The binder, an antibody Fv, covers a mostly helical surface of a Cro/CI family transcriptional regulator from Oceanospirillales. An acidic helix runs through this site and ends in a glycine-containing loop, with hydrophobic patches on either side. All structures and binding outcomes here are inferred by computation, not observed in experiments.

Target sequence: MNTYQKLLKRFDGNKSRVAKALGISQPAVTQWKGVIPRSQADRVDELTGGEISIAEIVRDHRRARQVRDK

Starting design: VH: QVQLVQSGAEMKKPGSSVKVSCKASGGSDKTQRSDWVRQAPGQGLEWMGGIFRFFGTTKYAEKFQGRLTITADRATNTAYMELSSLRFEDTAIYYCARAARRGRPTRPLGYWGQGTLVTVSS VL: DIVMTQSPLSLPVTPGEPASISCRSNQSLENDLGNLLLNWYLQRPGQSPQVLIYFASNRFPGVPDRFSGSGSGTDFTLKISRVEAEDVGVYYCMQFLPTPDTFGPGTKVDIK

Folding the sequences together gives this model.
């Protein structure tokens, strides 16, 4: 389960609650396409008390790049 | 075991700039956030801003926006702050601080530098 | 900006007795996941600050168990069950819910 899925699960699958917690629109969360963007990494780390960390989000970005480049 | 060592005291004139360095030493430092906090003589602590070193994202307190620049050099494990257009009220001890837990709660500032006195006088 | 207050601002203590420091914010420090985004710091005379408590109630590693934190919403308390001479200094609460982070004014703990 990647960091996006963990975050979404913390909000019971509700993208609108994720958006509210981060101070962004729900369409913006949908535009993430299942990967937490670098621009939100620090906010997610702070929001979750580090249970979803910047390091984990970076790892998910590297994994997504590896899959695309195959 | 991680030590934050800051550059030495500075005497500055109003209108000039100061750049303070903060080098981490004495162990592997995997924290991704460096903050700057200042303390005027006889006063409390004031958060100035911080940088997430991995992405280079900076945050500044609004009162410092436009004259504070925070940077980091990961190769030398050094963070910097530069405060421009110095005023007499900028006389303070400037501390660097880092979150203590790698990849976990980013806000307990568990490592602090020794402080750098910046005195602004004519 | 979130305004933090502390009381008392000056707290004379006798070694061996308990001490209690209050911190209040002008809005809730609970985020949408129920975390309380407040830390406590101690600055001993002539030293840099050090963290004591994070997320309102968690002792930072190495902090003696005579220090405890509690609270909810806008009201937070740091307690020292039995004050020791080394506990003198200024205690700051700090919120980090929205940027900018803000400190309380400090509570100076000193020996009577």
């Amino acid at each position: 389960m990647n960091t996006y899925q963990k975050l979404l699960k913390r909000f019971d699958g509700n993208k609108s609650r994720v958006a509210k917690a981060l101070g962004i629109s729900q369409p913006a969360v949908t535009q993430w396409k299942g990967v937490i963007p670098r621009s939100q990494a620090d906010r997610v780390d702070e929001l979750t008390g580090g249970e979803i960390s910047i390091a984990e989000i970076v790892r998910d970005h590297r994994r997504a790049r590896q899959v695309r480049d195959k | 075991q991680v030590q934050l060592v800051q550059s030495g005291a500075e005497m500055k004139k109003p209108g000039s700039s100061v750049k303070v360095s903060c080098k981490a030493s004495g162990g592997s430092d995997k924290t991704q956030r460096s903050d700057w906090v200042r303390q005027a003589p006889g006063q409390g602590l004031e958060w100035m801003g911080g940088i997430f070193r991995f992405f280079g994202t900076t945050k500044y307190a609004e009162k410092f926006q436009g004259r504070l620049t925070i940077t980091a050099d990961r190769a030398t494990n050094t963070a910097y702050m530069e405060l421009s257009s110095l005023r007499f009220e900028d006389t303070a001890i400037y501390y660097c601080a880092r979150a203590a837990r790698r990849g976990r709660p980013t806000r307990p500032l568990g490592y602090w530098g020794q402080g750098t006195l910046v005195t602004v006088s004519s | 900006d979130i305004v933090m207050t502390q009381s008392p601002l000056s707290l004379p203590v006798t070694p061996g007795e308990p001490a209690s420091i209050s911190c209040r914010s002008n809005q809730s420090l609970e985020n949408d996941l129920g975390n309380l985004l407040l830390n406590w710091y101690l600055q001993r005379p002539g030293q840099s600050p050090q963290v004591l408590i994070y997320f309102a109630s968690n002792r930072f590693p190495g902090v003696p168990d005579r220090f405890s934190g509690s609270g909810s919403g806008t009201d937070f308390t740091l307690k020292i069950s039995r004050v020791e001479a080394e506990d003198v200094g200024v205690y700051y609460c700090m919120q980090f819910l929205p940027t900018p982070d803000t400190f309380g004014p400090g509570t100076k703990v000193d020996i009577k």

Numbering is sequential along each chain, not by an antibody scheme. Heavy-chain F52, F54 and F55 cover the patch around target I54 and V58, while light-chain CDR-L1 meets target F11 and L47. Each step mutates the best design so far, called the reference.

## Step 1: heavy-chain R107K, light-chain N31A

Heavy-chain R107 forms a salt bridge with target E46, and light-chain N31 hydrogen-bonds to the backbone of target L47. The variant is a poorer predicted binder, with no reliable pose. Alanine cannot keep the side-chain hydrogen bond, and lysine may fit less well than arginine, but the effects are not separated.

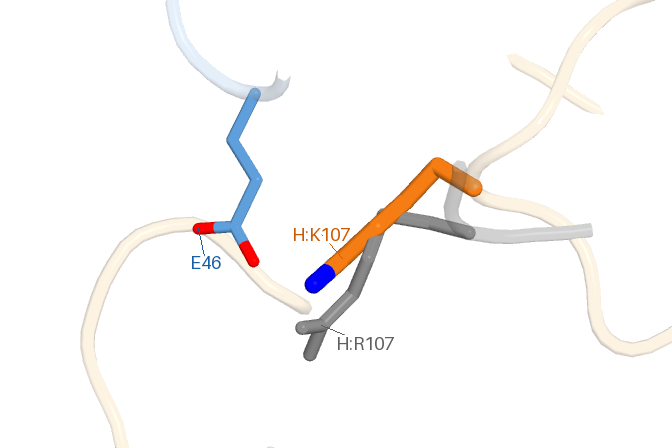
Heavy-chain R107K overlaid on the reference pose, with the old side chain gray, the new one orange and target E46 blue. The close-ups each come from a single predicted structure, whose polar contacts are dashed; the text counts only contacts that most of the models share.

## Step 2: heavy-chain F55L, light-chain L33I

Heavy-chain F55 lies against target R38, A41, I54 and V58, and light-chain L33 against target F11, L47 and T48. Together the mutations give a poorer predicted binder that cannot be placed confidently. Both remain hydrophobic, so shape probably matters at one site or both.

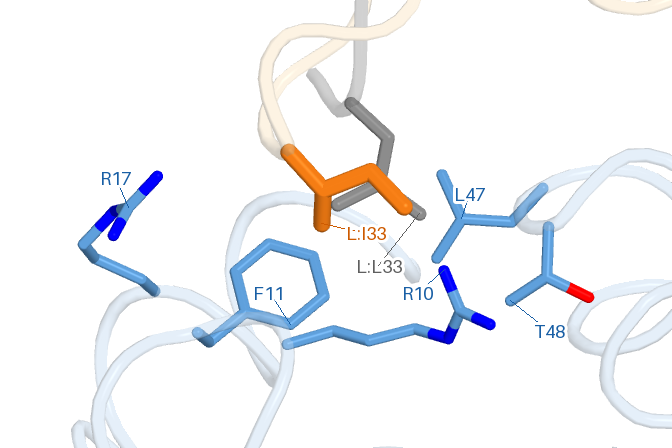
Light-chain L33I beside target F11, L47 and T48.

## Step 3: heavy-chain F55I and T106V

Isoleucine replaces the same ring, and valine replaces a threonine that grazes target D45. This too is a poorer predicted binder, its pose uncertain. Losing either the broad aromatic face or the hydroxyl near an acid could be responsible.

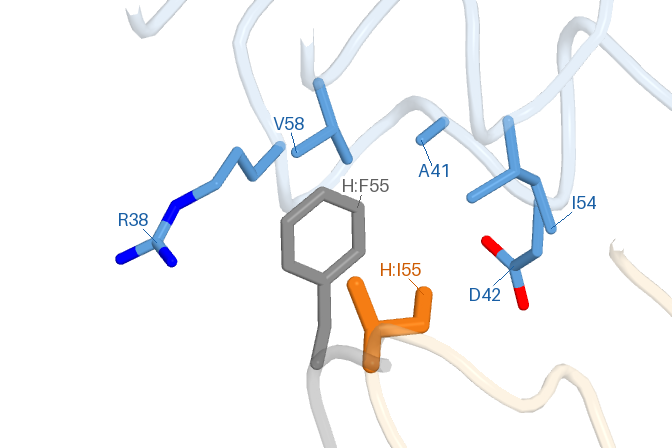
Heavy-chain F55I among target R38, A41, I54 and V58.

## Step 4: heavy-chain T106S

The threonine at the edge of target D45 loses its methyl group and keeps its hydroxyl. The result is a better predicted binder and becomes the reference. Heavy-chain S106 hydrogen-bonds to target D45 through both backbone and side chain, and heavy-chain R104 gains a bond to the backbone of target G50. Removing the methyl probably lets the loop settle closer.

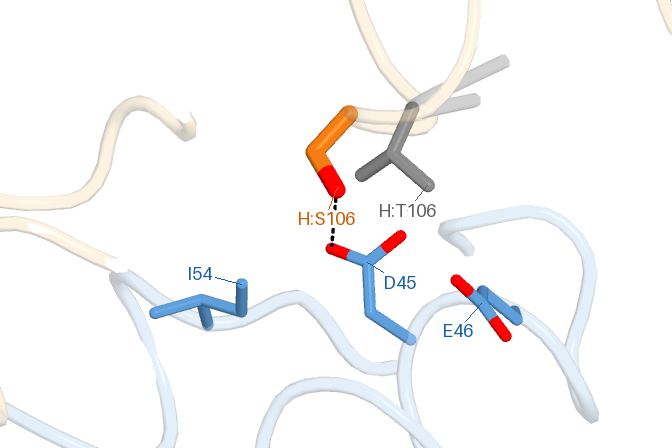
Heavy-chain T106S with target D45, E46 and I54.

## Step 5: heavy-chain F52Y and P108Y

Heavy-chain F52 rests on target D42 and I54, whereas heavy-chain P108 makes no lasting target contact. With both tyrosines, the design is a far poorer predicted binder. No dependable pose shows whether the added hydroxyl or the lost proline matters more.

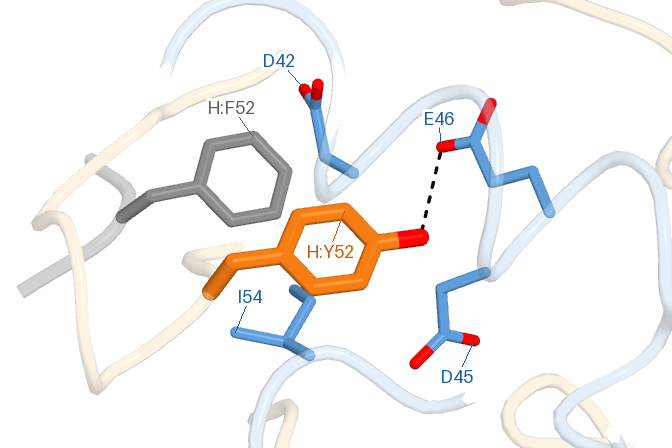
Heavy-chain F52Y near target D42, D45, E46 and I54.

## Step 6: heavy-chain P108Y, light-chain L37F

The same proline mutation now accompanies enlargement of light-chain L37, which only brushes target E46. Again a far poorer predicted binder results, without a settled pose. Suspicion falls on the shared mutation, though neither pair isolates it.

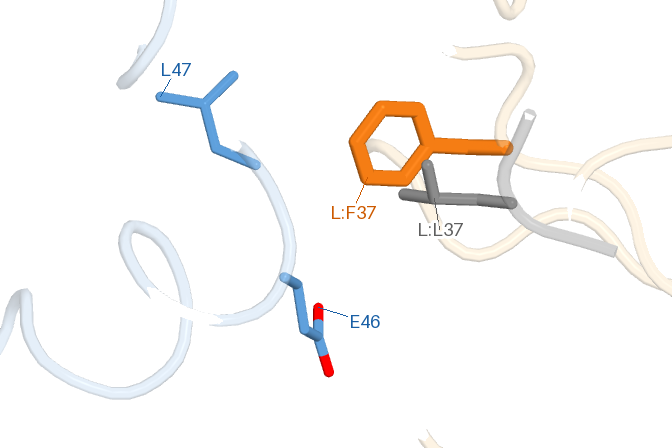
Light-chain L37F beside target E46 and L47.

## Step 7: heavy-chain P105N, light-chain F55L

Both original rings lie against target G49. Replacing them makes a poorer predicted binder whose contacts are unresolved. Glycine leaves the backbone exposed, and a ring may cover that surface better than these replacements do.

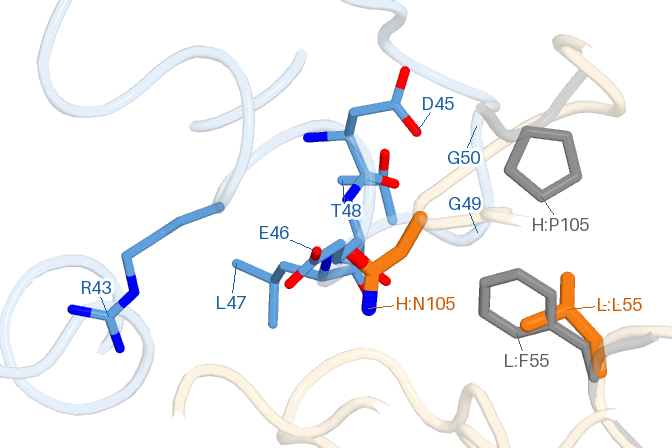
Heavy-chain P105N and light-chain F55L overlaid on the reference pose near target E46, G49 and G50.

## Step 8: light-chain L37F

The leucine bordering target E46 now changes alone. This variant is a poorer predicted binder, though the loss is smaller than in step 6. Its placement is uncertain, but phenylalanine may be too bulky here.

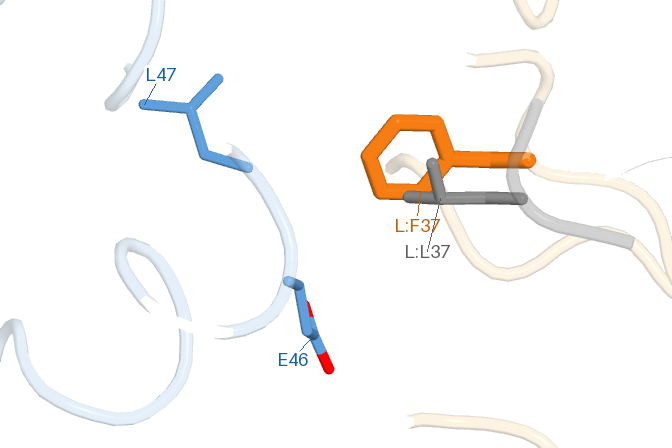
Light-chain L37F with target E46 and L47.

## Step 9: heavy-chain P108Y

This proline, without a stable target contact, is the only residue mutated. The design is a far poorer predicted binder and lacks a reliable pose, so this mutation could account for steps 5 and 6. Direct contacts do not explain the loss. Proline restricts its backbone and may hold neighbouring heavy-chain S106 and R107 in position.

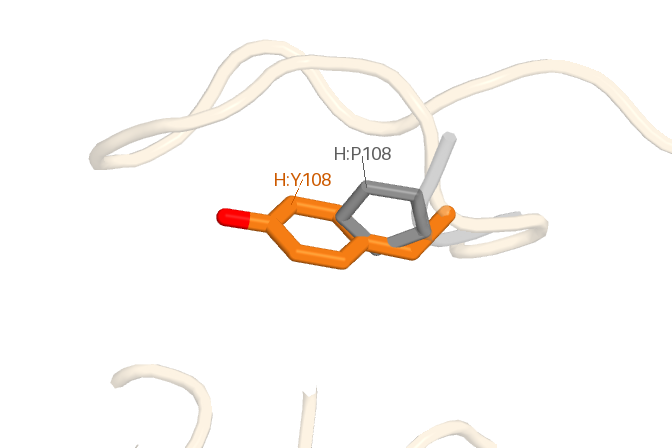
Heavy-chain P108Y overlaid on the reference pose, with no target residue close enough to draw.

## Step 10: light-chain N35H and F55Y

In the reference, light-chain N35 hydrogen-bonds to the backbone of target L47, and light-chain F55 covers target G49. The pair yields a better predicted binder, and both mutations are carried forward.

The histidine bonds to the backbone of target T48 and lies against T48 and G49. The tyrosine still covers target G49 and adds a bond to the backbone of E46. Helix ends expose carbonyl groups, which plausibly suits rings that donate hydrogen bonds, although neither mutation can be credited alone.

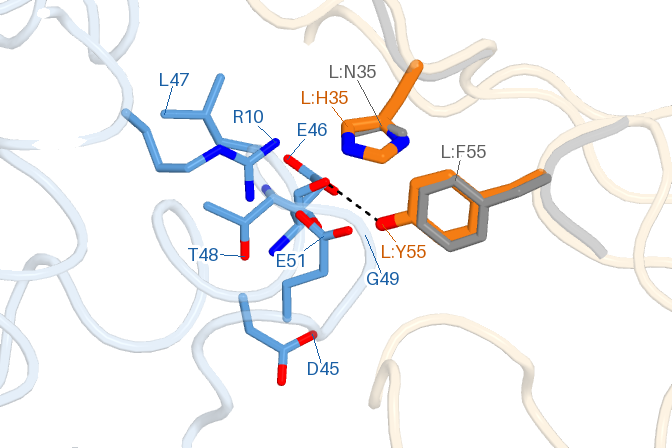
Light-chain N35H and F55Y around target E46, L47, T48 and G49.

## Step 11: heavy-chain R104G, light-chain D32P

Heavy-chain R104 bonds to the backbone of target G50, touches S53 and pairs with E56. Light-chain D32 pairs with target K20 and bonds to the backbone of A21. Despite giving up these salt bridges, the variant is a better predicted binder and becomes the reference.

The glycine only skims target D45 and S53, while the proline nestles against target A21 and L47. Heavy-chain P105 loses its close contact with target G49. Nonpolar packing and a stiffer CDR-L1 may explain the gain, as may a freer CDR-H3.

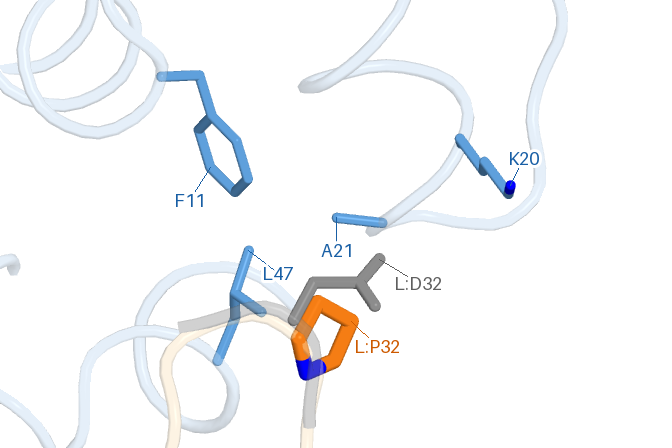
Light-chain D32P among target F11, K20, A21 and L47.

## Step 12: heavy-chain P105R

This proline now has only glancing contact with target D45, G49 and G50. Arginine makes the design a far poorer predicted binder. Its backbone bonds to that of target G49, but the pose shifts. Heavy-chain R33 and R101 gain salt bridges to target E46 and D45, respectively, while heavy-chain S106 loses its backbone bond to target D45 and light-chain H35 leaves target G49. The proline probably helps shape the loop.

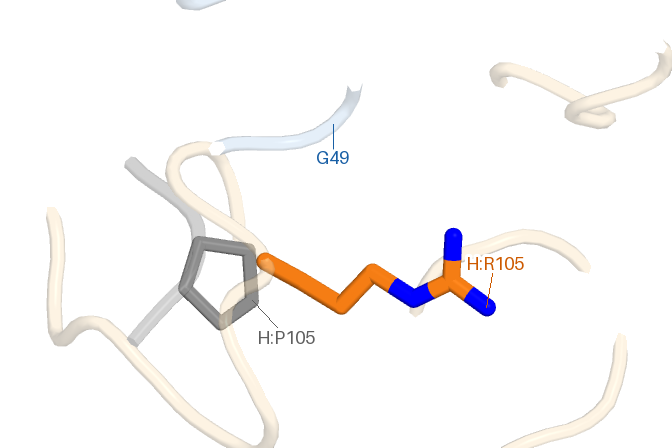
Heavy-chain P105R near target G49, with the reference binder overlaid on the new pose.

## Step 13: heavy-chain F52Y and P108Y

The pair from step 5 returns on the current reference, where the phenylalanine still meets target D42 and I54 and the proline has no steady partner. Once more it gives a far poorer predicted binder.

Heavy-chain Y52 adds a hydrogen bond to target E46, and Y108 finds no stable contact. Other contacts form, but heavy-chain T31 and F54 leave target V58, and heavy-chain S106 loses its backbone bond to target D45. Given step 9, loop distortion is plausible; the effect of F52Y alone is unknown.

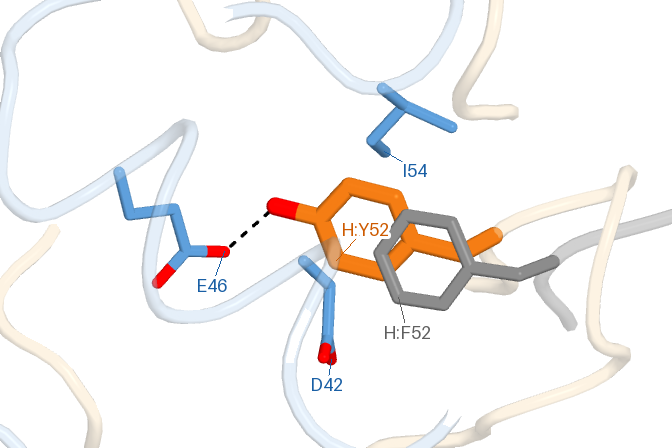
Heavy-chain F52Y with target D42, E46 and I54.

## Step 14: heavy-chain F55L and G110A

The phenylalanine spans target R38, A41 and V58, while the glycine has no consistent target contact. A far poorer predicted binder emerges, in a shifted pose. The leucine merely grazes target R38, A41 and D42, and the alanine gains no steady contact. Heavy-chain K59 loses its salt bridge to target D42, and heavy-chain S106 its backbone bond to target D45. The ring may anchor the pose, though alanine could also disturb CDR-H3.

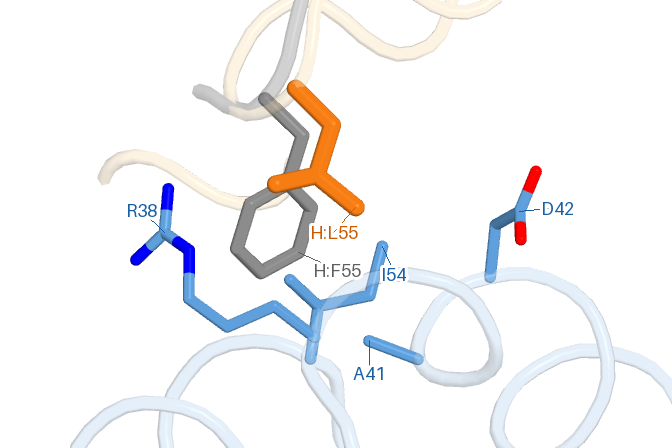
Heavy-chain F55L near target R38, A41, D42 and I54, with the reference binder overlaid on the new pose.

## Step 15: light-chain L33M and F96M

The leucine sits among target F11, L47 and T48, and the phenylalanine presses against target E46. With methionine at both positions, the design is a far poorer predicted binder with no trustworthy pose. Flexible chains may fill these spaces less precisely.

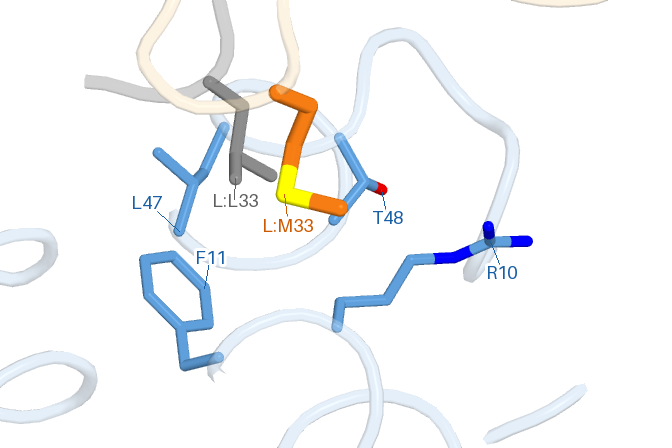
Light-chain L33M beside target R10, F11, L47 and T48.

## Step 16: light-chain L33D and L37R

Charges replace the same leucine and another that now rests on target E46. The outcome is a far poorer predicted binder, which cannot be positioned reliably. Burying aspartate beside target F11 and L47 is probably costly, and arginine may be too large despite the nearby acid.

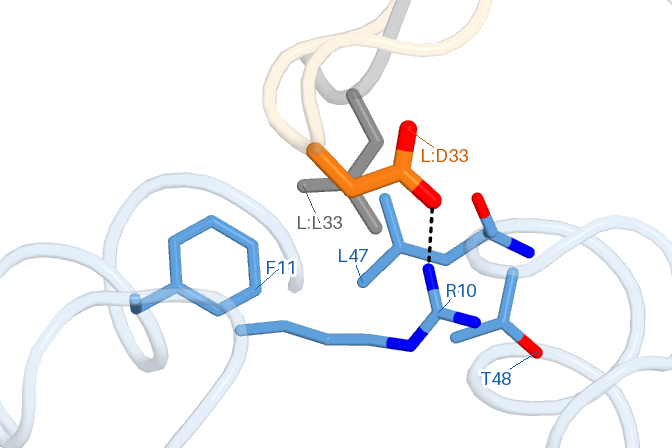
Light-chain L33D with target R10, F11, L47 and T48.

## Step 17: light-chain N31Q and Y55E

The asparagine bonds to the backbone of target L47; the tyrosine bonds to that of target E46 and covers G49. This combination is a far poorer predicted binder of uncertain pose. Glutamine may overreach its partner, while glutamate removes a ring and brings negative charge toward an acidic helix.

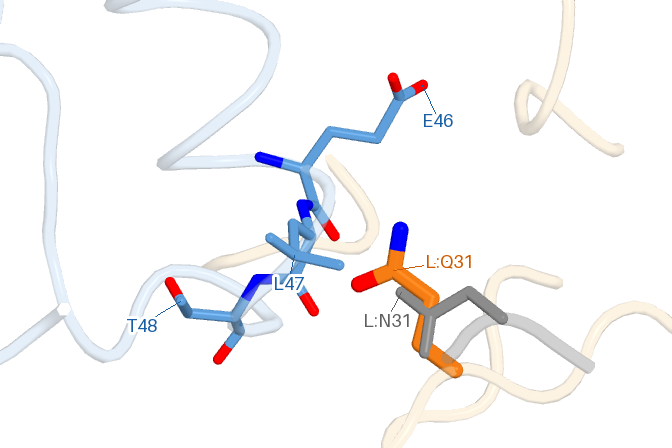
Light-chain N31Q overlaid on the reference pose near target E46, L47 and T48.

## What this target wants

The best design is the reference from step 11, carrying heavy-chain R104G and T106S with light-chain D32P, N35H and F55Y. It is a far better predicted binder than the start, and its interface is modelled with moderate confidence.

Final design: VH: QVQLVQSGAEMKKPGSSVKVSCKASGGSDKTQRSDWVRQAPGQGLEWMGGIFRFFGTTKYAEKFQGRLTITADRATNTAYMELSSLRFEDTAIYYCARAARRGGPSRPLGYWGQGTLVTVSS VL: DIVMTQSPLSLPVTPGEPASISCRSNQSLENPLGHLLLNWYLQRPGQSPQVLIYYASNRFPGVPDRFSGSGSGTDFTLKISRVEAEDVGVYYCMQFLPTPDTFGPGTKVDIK

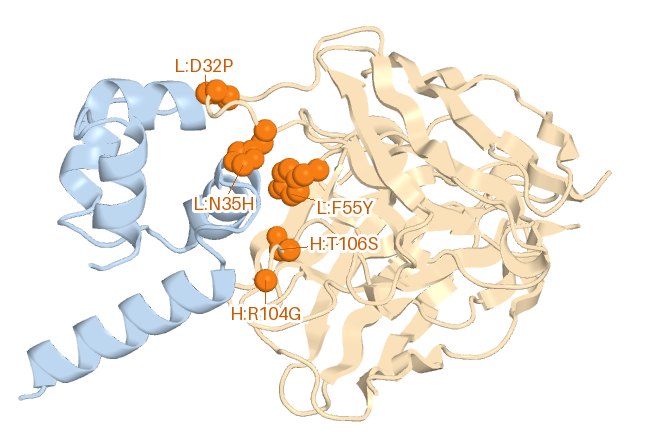
The final complex, with the target pale blue, the binder pale orange and side chains that differ from the start as orange spheres.

Along the acidic helix, the predictions favor a small hydroxyl at heavy-chain 106 for target D45, and they retain heavy-chain K59 and R107 opposite target D42 and E46. At the helix end, they favor hydrogen-bond donors facing the target backbone: light-chain N31, H35 and Y55. On the flanks, they favor heavy-chain aromatics at 52, 54 and 55 around target I54 and V58, and compact, nonpolar light-chain P32 and L33 around target F11, A21 and L47. Many of these preferences rest on paired mutations or modelled contacts alone.

The clearest things to avoid are tyrosine for heavy-chain P108, arginine for heavy-chain P105 and phenylalanine for light-chain L37. Overall, predicted binding appears to depend more on loop shape and close fit than on additional salt bridges.